# Designing a minibinder against a bacterial deaminase-reductase domain protein

The target is a bacterial bifunctional deaminase-reductase C-terminal domain-containing protein from Oscillospiraceae.

Target sequence, possibly one domain of the protein: MDTMTRPYTICYLNVSAECHIDGDFGRLPEAAPATEIFRQRWLDMYADATIYGAVTMALFTAGRVVELPKAKHTYSCEDYAAPCETCRYYVCISPDGGIAYDSPTIEVRSRGVHGIIHVLTEDISDDYLEYLREQGISYIFCGKEKLDPVLMMEKLYSKFGIKKAIISGGAYADWTLLPHGLIDEIKTMLVPVVDGDPHSNTLFKRFEGDESQPVALSLADVERVEGDGLMITYKPKNVREN

Starting minibinder, 69 residues: MDVEKLTVKDLEKMDQDQRMEAVEIMTAQSAEDPGAEFRFGFKKLKALLKSVKNAKYRKAISDLLGEML

Predicted complex (target, then binder):
């Protein structure tokens, strides 16, 4: 009897010494050996899904939608599962739509072919729903006007069989799950560089106006790796029973 | 052209042909050396994505970013 209700979820990113995630610090050759270990271990996890926010997702899809034709049909707020032979997914958290796709799948050379699940709130236009159907993109409704992350993770498990997930940013996407107890591990490769860029994102950022409180962690592991890297595993103390 | 040492400022001085050449070199290095994308740099790749107009090369830049993300 399976008692799981949501995916086991790992927030997995390499970080500079000050926990920046998107600066150019990876250019330094000193970062390379630990980064390669980080990259290989991502592959070894073989997660059923990798979850991204809209800003990150737009970087390796067809970008942002500029203008859509008016829908020919009206759609209910019923979840839609497009055909997917791989049963592995990239999950896009973009409740108001806005992401352009030019294929029902994404292929990343090192990671293979993944289907796509787009996460929506119910106030989305029929124009965007029809667009997603035409592109062969699965979608789920997770809240009326505000994202319900608990419902999202439950649907990823119950509708798509996703048992193991990675979330790899951006910073606001990572925060989307954290205060709800939906991250089981925060696993970082701390590479031996300082980014120093005041405009780089950190591992987590709370949305302005969000009232969630800081989250305490317990240390599960520290591993020194080749190249002066540290792989650090924290477990949030607020993890939801699964 | 040493694509790992290029800065964003260097890219701003390039024309479209030079940017596309940089992308070709990055793509070839990525194919030979998995993980090379991290040494190109996230912000440099984002700057290329914003500035390269040719659709084939924009797709190539997106593929490189996908290897990092």
């Amino acid at each position: 009897m399976d008692t799981m209700t949501r995916p086991y979820t790992i927030c997995y990113l390499n970080v500079s010494a000050e926990c920046h995630i998107d600066g150019d610090f990876g250019r330094l050759p000193e970062a390379a050996p630990a980064t390669e270990i980080f990259r290989q271990r991502w592959l070894d996890m073989y997660a059923d899904a990798t979850i991204y926010g809209a800003v990150t997702m737009a970087l390796f899809t067809a970008g942002r939608v500029v203008e859509l034709p008016k829908a020919k049909h009206t759609y209910s707020c019923e979840d839609y599962a497009a055909p997917c032979e791989t049963c592995r997914y990239y999950v896009c958290i973009s409740p108001d739509g806005g992401i352009a796709y030019d294929s029902p799948t994404i292929e990343v050379r090192s990671r293979g072919v993944h289907g796509i699940i787009h996460v929506l709130t119910e106030d989305i236009s029929d124009d965007y729903l029809e667009y997603l159907r035409e592109q062969g993109i699965s979608y789920i409704f997770c809240g009326k006007e505000k994202l319900d992350p608990v419902l999202m993770m439950e649907k990823l498990y119950s509708k798509f069989g996703i048992k193991k997930a990675i979330i790899s940013g951006g910073a606001y996407a990572d925060w989307t799950l954290l205060p709800h107890g939906l991250i089981d591990e925060i696993k970082t490769m701390l590479v031996p560089v300082v980014d120093g860029d005041p405009h780089s994102n950190t591992l987590f950022k709370r949305f302005e106006g969000d009232e969630s409180q800081p989250v305490a962690l317990s240390l599960a592991d520290v591993e020194r790796v080749e190249g002066d890297g540290l792989m650090i595993t924290y477990k949030p103390k607020n993890v939801r029973e699964n | 052209m040493d694509v790992e040492k290029l800065t964003v400022k260097d890219l701003e001085k390039m024309d479209q042909d030079q940017r596309m050449e940089a992308v070709e070199i990055m793509t070839a290095q990525s194919a030979e050396d998995p993980g090379a994308e991290f040494r190109f740099g996230f912000k440099k790749l984002k700057a290329l994505l914003k500035s390269v107009k040719n659709a084939k090369y924009r797709k190539a830049i997106s593929d490189l970013l996908g290897e990092m993300l």

The target's site includes a hydrophobic patch around L59 and F60, an acidic loop at D22–D24 with R27 nearby, and a largely polar stretch from V108 to R111. The binder's helix 4 meets the acidic loop and L59, while helix 5 and the final residue reach the patch and the polar stretch.

Every gain, loss or lack of change in binding described here is computed rather than measured, as are the structures. Each variant is built on the running best and compared with it.

## 1. M68L

M68L, in helix 5, is predicted to destabilize the complex and is dropped. Methionine and leucine both only graze target R111. Binder S30 loses a backbone hydrogen bond to target R109, but the contacts at the edited position offer no explanation.

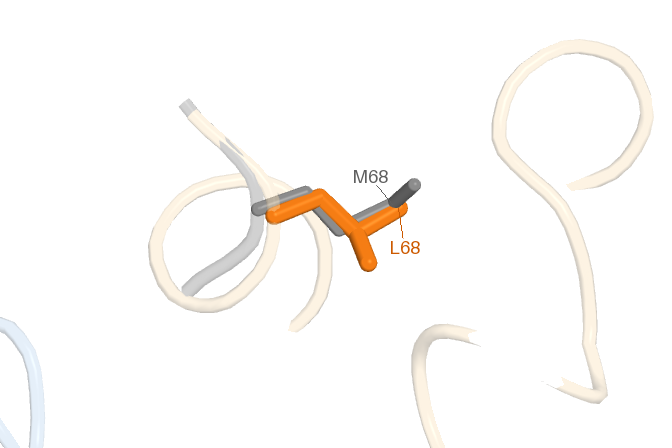
M68L, with the old side chain gray and the new one orange; target residues, blue in other close-ups, are too distant to be drawn. In every panel, a dashed line is a polar contact in that particular model; the text counts only contacts that most of the models share.

## 2. F42H and L65W

With F42H in helix 4 and L65W in helix 5, computed binding goes down sharply. Histidine keeps the contacts with target D22 and D24 but loses L59. Tryptophan gains packing against L59, while binder S62 and L69 lose contact with target F60 and L59, respectively. The hydrophobic fit may be disturbed by either edit, and neither is kept.

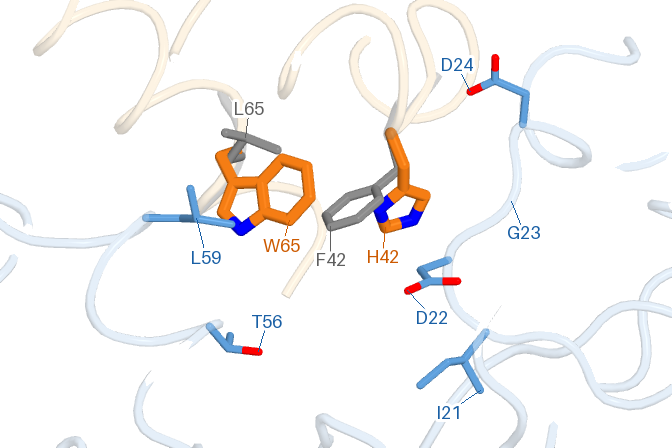
F42H and L65W beside target D22, D24, T56 and L59.

## 3. M68H and L69F

The predicted effect of M68H and L69F, at the binder's C-terminus, is strongly negative. L69 originally nestles among target Y52, T56, L59 and F60. A phenyl ring may not fit there, but the variant cannot be placed reliably, so its contacts are unknown. The starting design remains the running best.

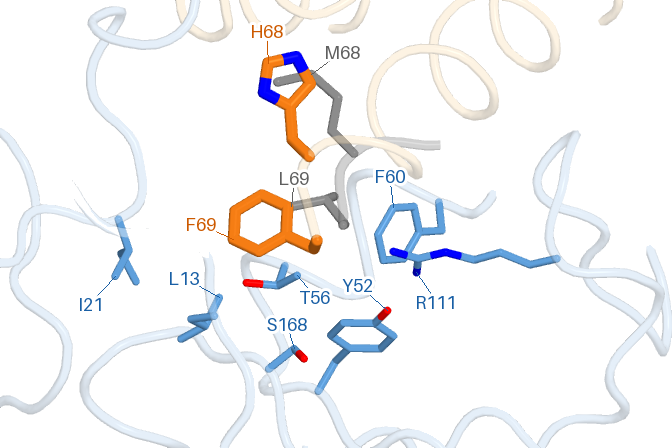
M68H and L69F with target Y52, T56, F60 and R111.

## 4. F42Y and G66A

F42Y in helix 4 and G66A in helix 5 are together predicted to stabilize the complex. Tyrosine preserves phenylalanine's contacts with target D22, D24 and L59. Alanine rests against target F60 and V108, which glycine hardly reaches. Its methyl group may fill a gap and steady the helix, though neither edit is tested alone. Both enter the running best.

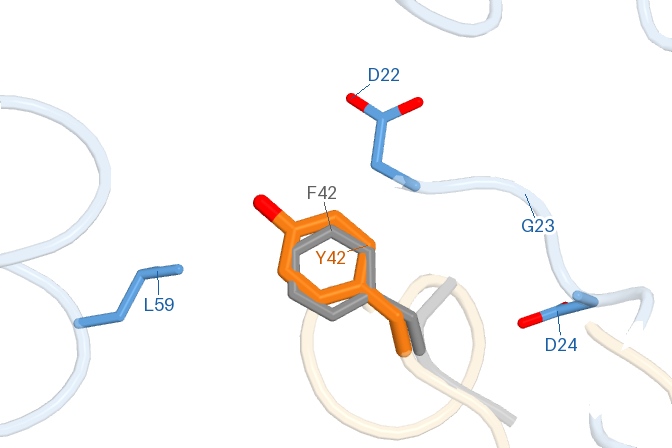
F42Y beside target D22, G23, D24 and L59.

## 5. A31Y and E67D

Combining A31Y in helix 2 with E67D in helix 5 is predicted to be highly deleterious, and both are discarded. Binder position 31 stays at the fringe of target R109. Aspartate, a carbon shorter than glutamate, loses packing against R109 and hydrogen bonds to the target backbone at R109 and S110, suggesting that reach matters. Binder K43 also loses its hydrogen bond to target S200.

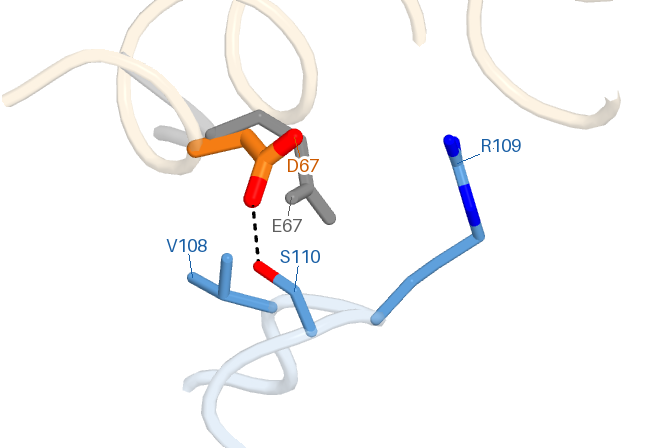
E67D with target V108, R109 and S110.

## 6. L65F

Computed binding goes up with L65F in helix 5, and this variant becomes the running best. Both side chains lie against target L59, but the flat ring may cover it better. Elsewhere, binder F38 gains contact with the target's own F38, and binder K44 gains a backbone hydrogen bond to target D24, while binder K46 leaves L59.

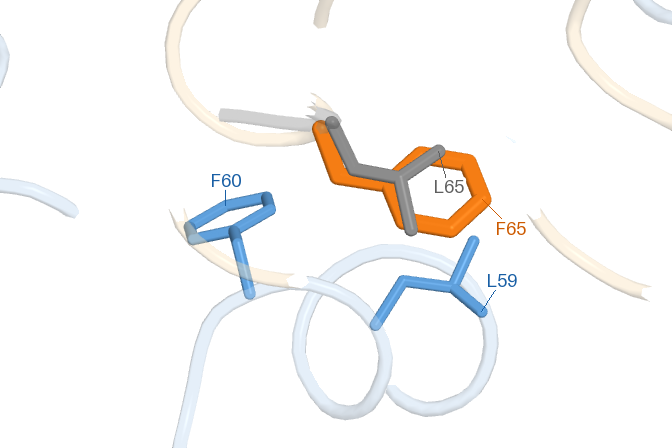
L65F beside target L59 and F60.

## 7. E4S and Y42K

E4S, in the N-terminal loop, and Y42K, in helix 4, are predicted to destabilize the complex severely. Neither is retained. In the running best, E4 only brushes target R27, whereas Y42 lies against target D22 and L59. Replacing that ring with a charged chain is the likelier cause, but no trustworthy bound structure emerges to confirm it.

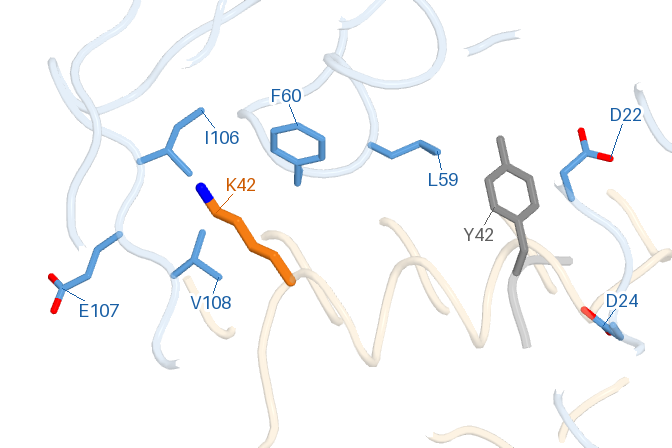
Y42K laid onto the earlier design's pose, with target D22, D24, L59 and F60.

## 8. S62N

S62N, in helix 5, is predicted to be neutral. Like serine, asparagine donates a hydrogen bond to the backbone of target L59 and touches F60. It apparently does the same job, and the running best keeps serine.

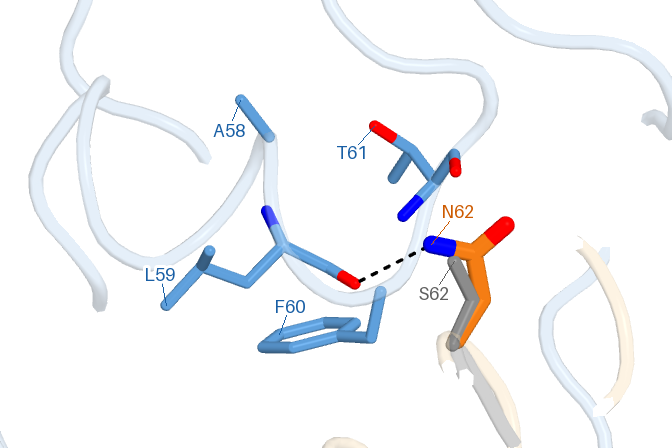
S62N with target A58, L59, F60 and T61.

## 9. F38N

For F38N in helix 3, the predicted effect is negative, so phenylalanine stays. Its ring lies against target T35, F38 and R39. Asparagine instead touches target G26 and forms a backbone-to-backbone hydrogen bond with R27, while binder K5 and K44 lose backbone hydrogen bonds. The new contacts seem a poor exchange for the ring's broad surface.

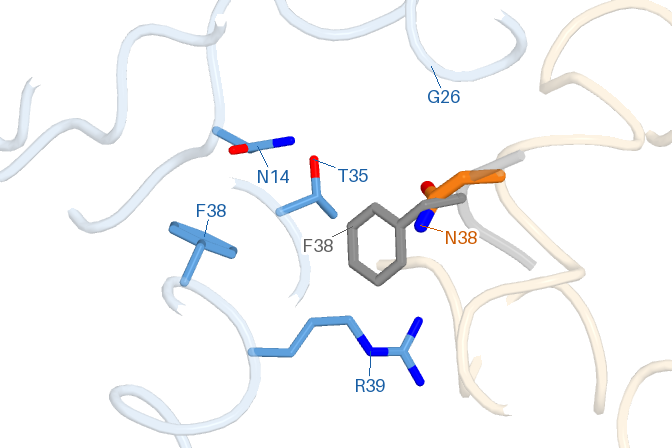
Binder F38N among target G26, T35, F38 and R39.

## 10. F38W and E67D

F38W in helix 3, paired with E67D in helix 5, sends computed binding far down. Tryptophan keeps target T35 and gains a backbone hydrogen bond with R27, but loses target F38 and R39. Aspartate forms a salt bridge with target R109, yet again gives up the hydrogen bonds to the R109 and S110 backbone. Either edit could be costly, and both are dropped.

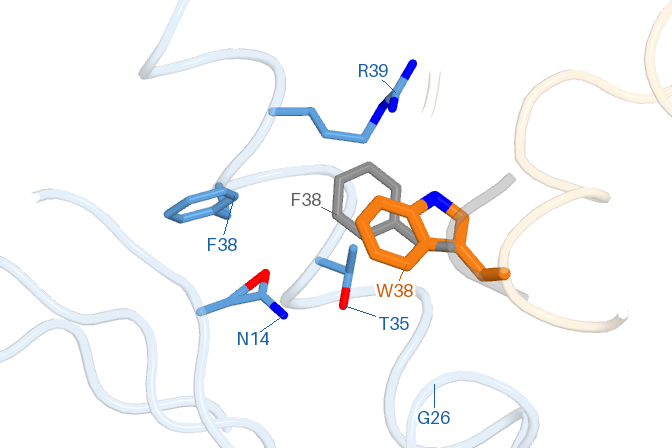
Binder F38W among target G26, T35, F38 and R39.

## 11. Y42N and M68L

Y42N in helix 4 and M68L in helix 5 have a strongly negative predicted effect and are set aside. Asparagine holds target D22 and D24 but, like histidine, loses L59. Binder L68 makes no lasting contact. New salt bridges from binder E67 to target R39 and R109 evidently do not compensate. Since M68L is unfavorable alone, Y42N cannot be assigned all the blame.

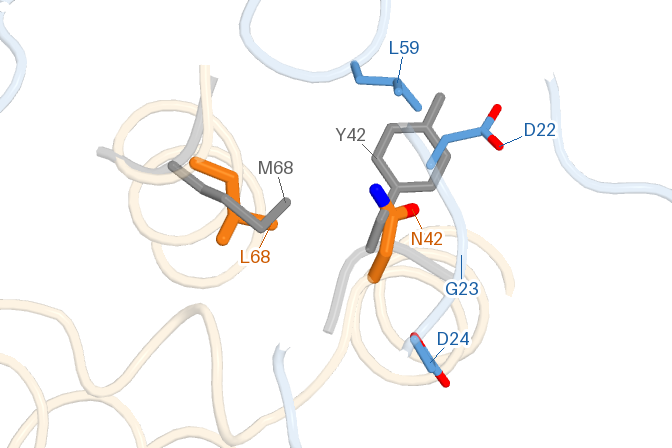
Y42N and M68L, with target D22, G23, D24 and L59.

## 12. K5E and F65Y

K5E in the N-terminal loop and F65Y in helix 5 are predicted to be very deleterious, leaving the running best unchanged. Binder position 5 loses its backbone hydrogen bond to target R27. The new tyrosine still meets target L59, but binder Y42 no longer does. An added hydroxyl may unsettle this hydrophobic cluster, although its effect cannot be separated from that of K5E.

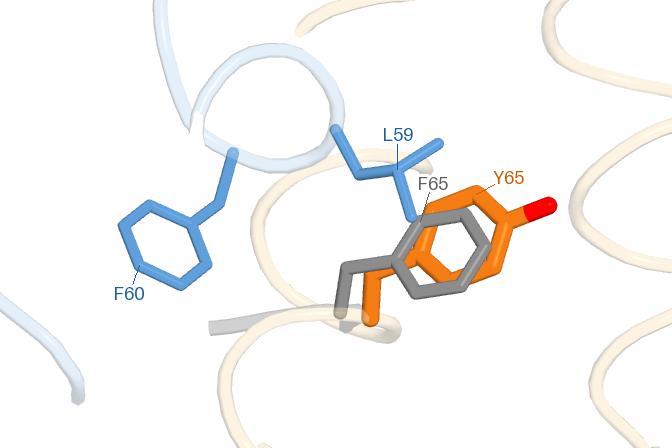
F65Y beside target L59 and F60.

## 13. K43H

Computed binding goes down with K43H in helix 4. Histidine maintains contact with target G23 and D24 but loses the salt bridge to D197 and the hydrogen bond to S200. Shorter and mostly uncharged, it probably cannot stand in for lysine's ammonium tip. Lysine stays.

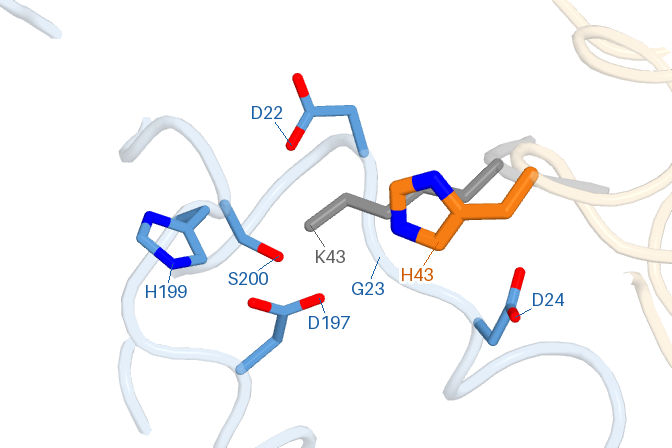
K43H with target G23, D24, D197 and S200.

## 14. K44R and S62A

The predicted effect of K44R in helix 4 with S62A in helix 5 is positive, and both are carried forward. Arginine trades lysine's backbone hydrogen bond to target D24 for a salt bridge and packs against D24 and R27, although R27's like charge remains close. Alanine keeps contact with target F60 but loses the hydrogen bond to L59, which appears dispensable here. Arginine plausibly supplies the gain, but no variant isolates it.

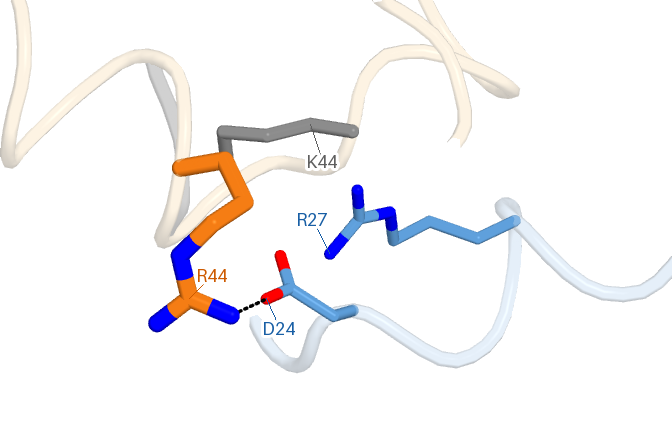
K44R beside target D24 and R27.

## 15. E4A and L49F

Together, E4A in the N-terminal loop and L49F in helix 4 are predicted to destabilize the complex, and neither is kept. Alanine retains the backbone hydrogen bond to target R27, though binder L6 loses its own. Phenylalanine keeps target L59 and adds G63. These mixed changes do not clearly explain the result.

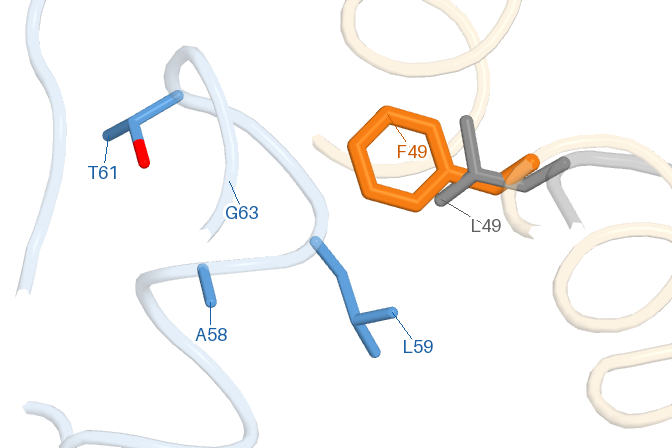
L49F with target A58, L59, T61 and G63.

## 16. A62L

A62L, in helix 5, is predicted to be strongly deleterious, so alanine remains. Leucine contacts target L59 in place of F60. Because serine, asparagine and alanine are all accommodated beside F60, leucine's bulkier nonpolar end may crowd the helix against the target.

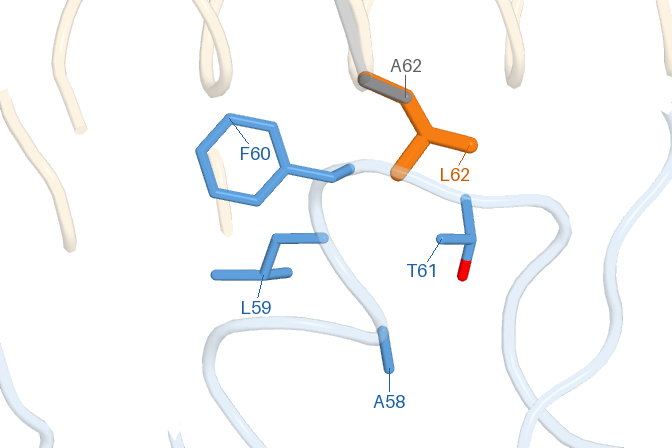
A62L with target A58, L59, F60 and T61.

## The final design and what the target wants

The overall best is variant 14, which carries F42Y, K44R, S62A, L65F and G66A. Its predicted binding is far better than the starting design's, and its interface is modelled with confidence.

Final sequence: MDVEKLTVKDLEKMDQDQRMEAVEIMTAQSAEDPGAEFRFGYKRLKALLKSVKNAKYRKAIADLFAEML

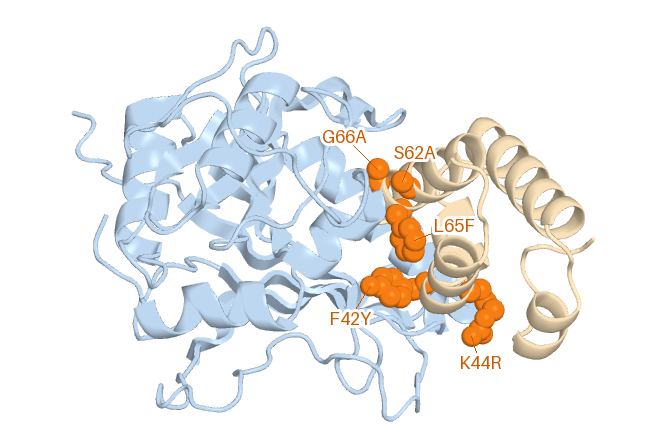
The final complex, with the target pale blue, the binder pale orange and the side chains that differ from the start as orange spheres.

Over the target's L59–F60 patch, the predictions favor a closely fitted hydrophobic surface: tyrosine or phenylalanine at binder position 42, phenylalanine at 65, leucines at 49 and 69, and small residues at 62 and 66. They also favor phenylalanine at binder position 38, against target T35, and methionine over leucine at 68, for unclear reasons.

Around that patch, the predictions favor long charged side chains. Binder K43 reaches target D197 and S200, binder R44 pairs with target D24, and binder E67 engages target R109 and S110.

Single edits argue against leucine at binder position 62, histidine at 43 and asparagine at 38. With less certainty, because they appear only in paired edits, the predictions also discourage histidine, asparagine or lysine at 42, tryptophan or tyrosine at 65, aspartate at 67, and phenylalanine at 49 or 69.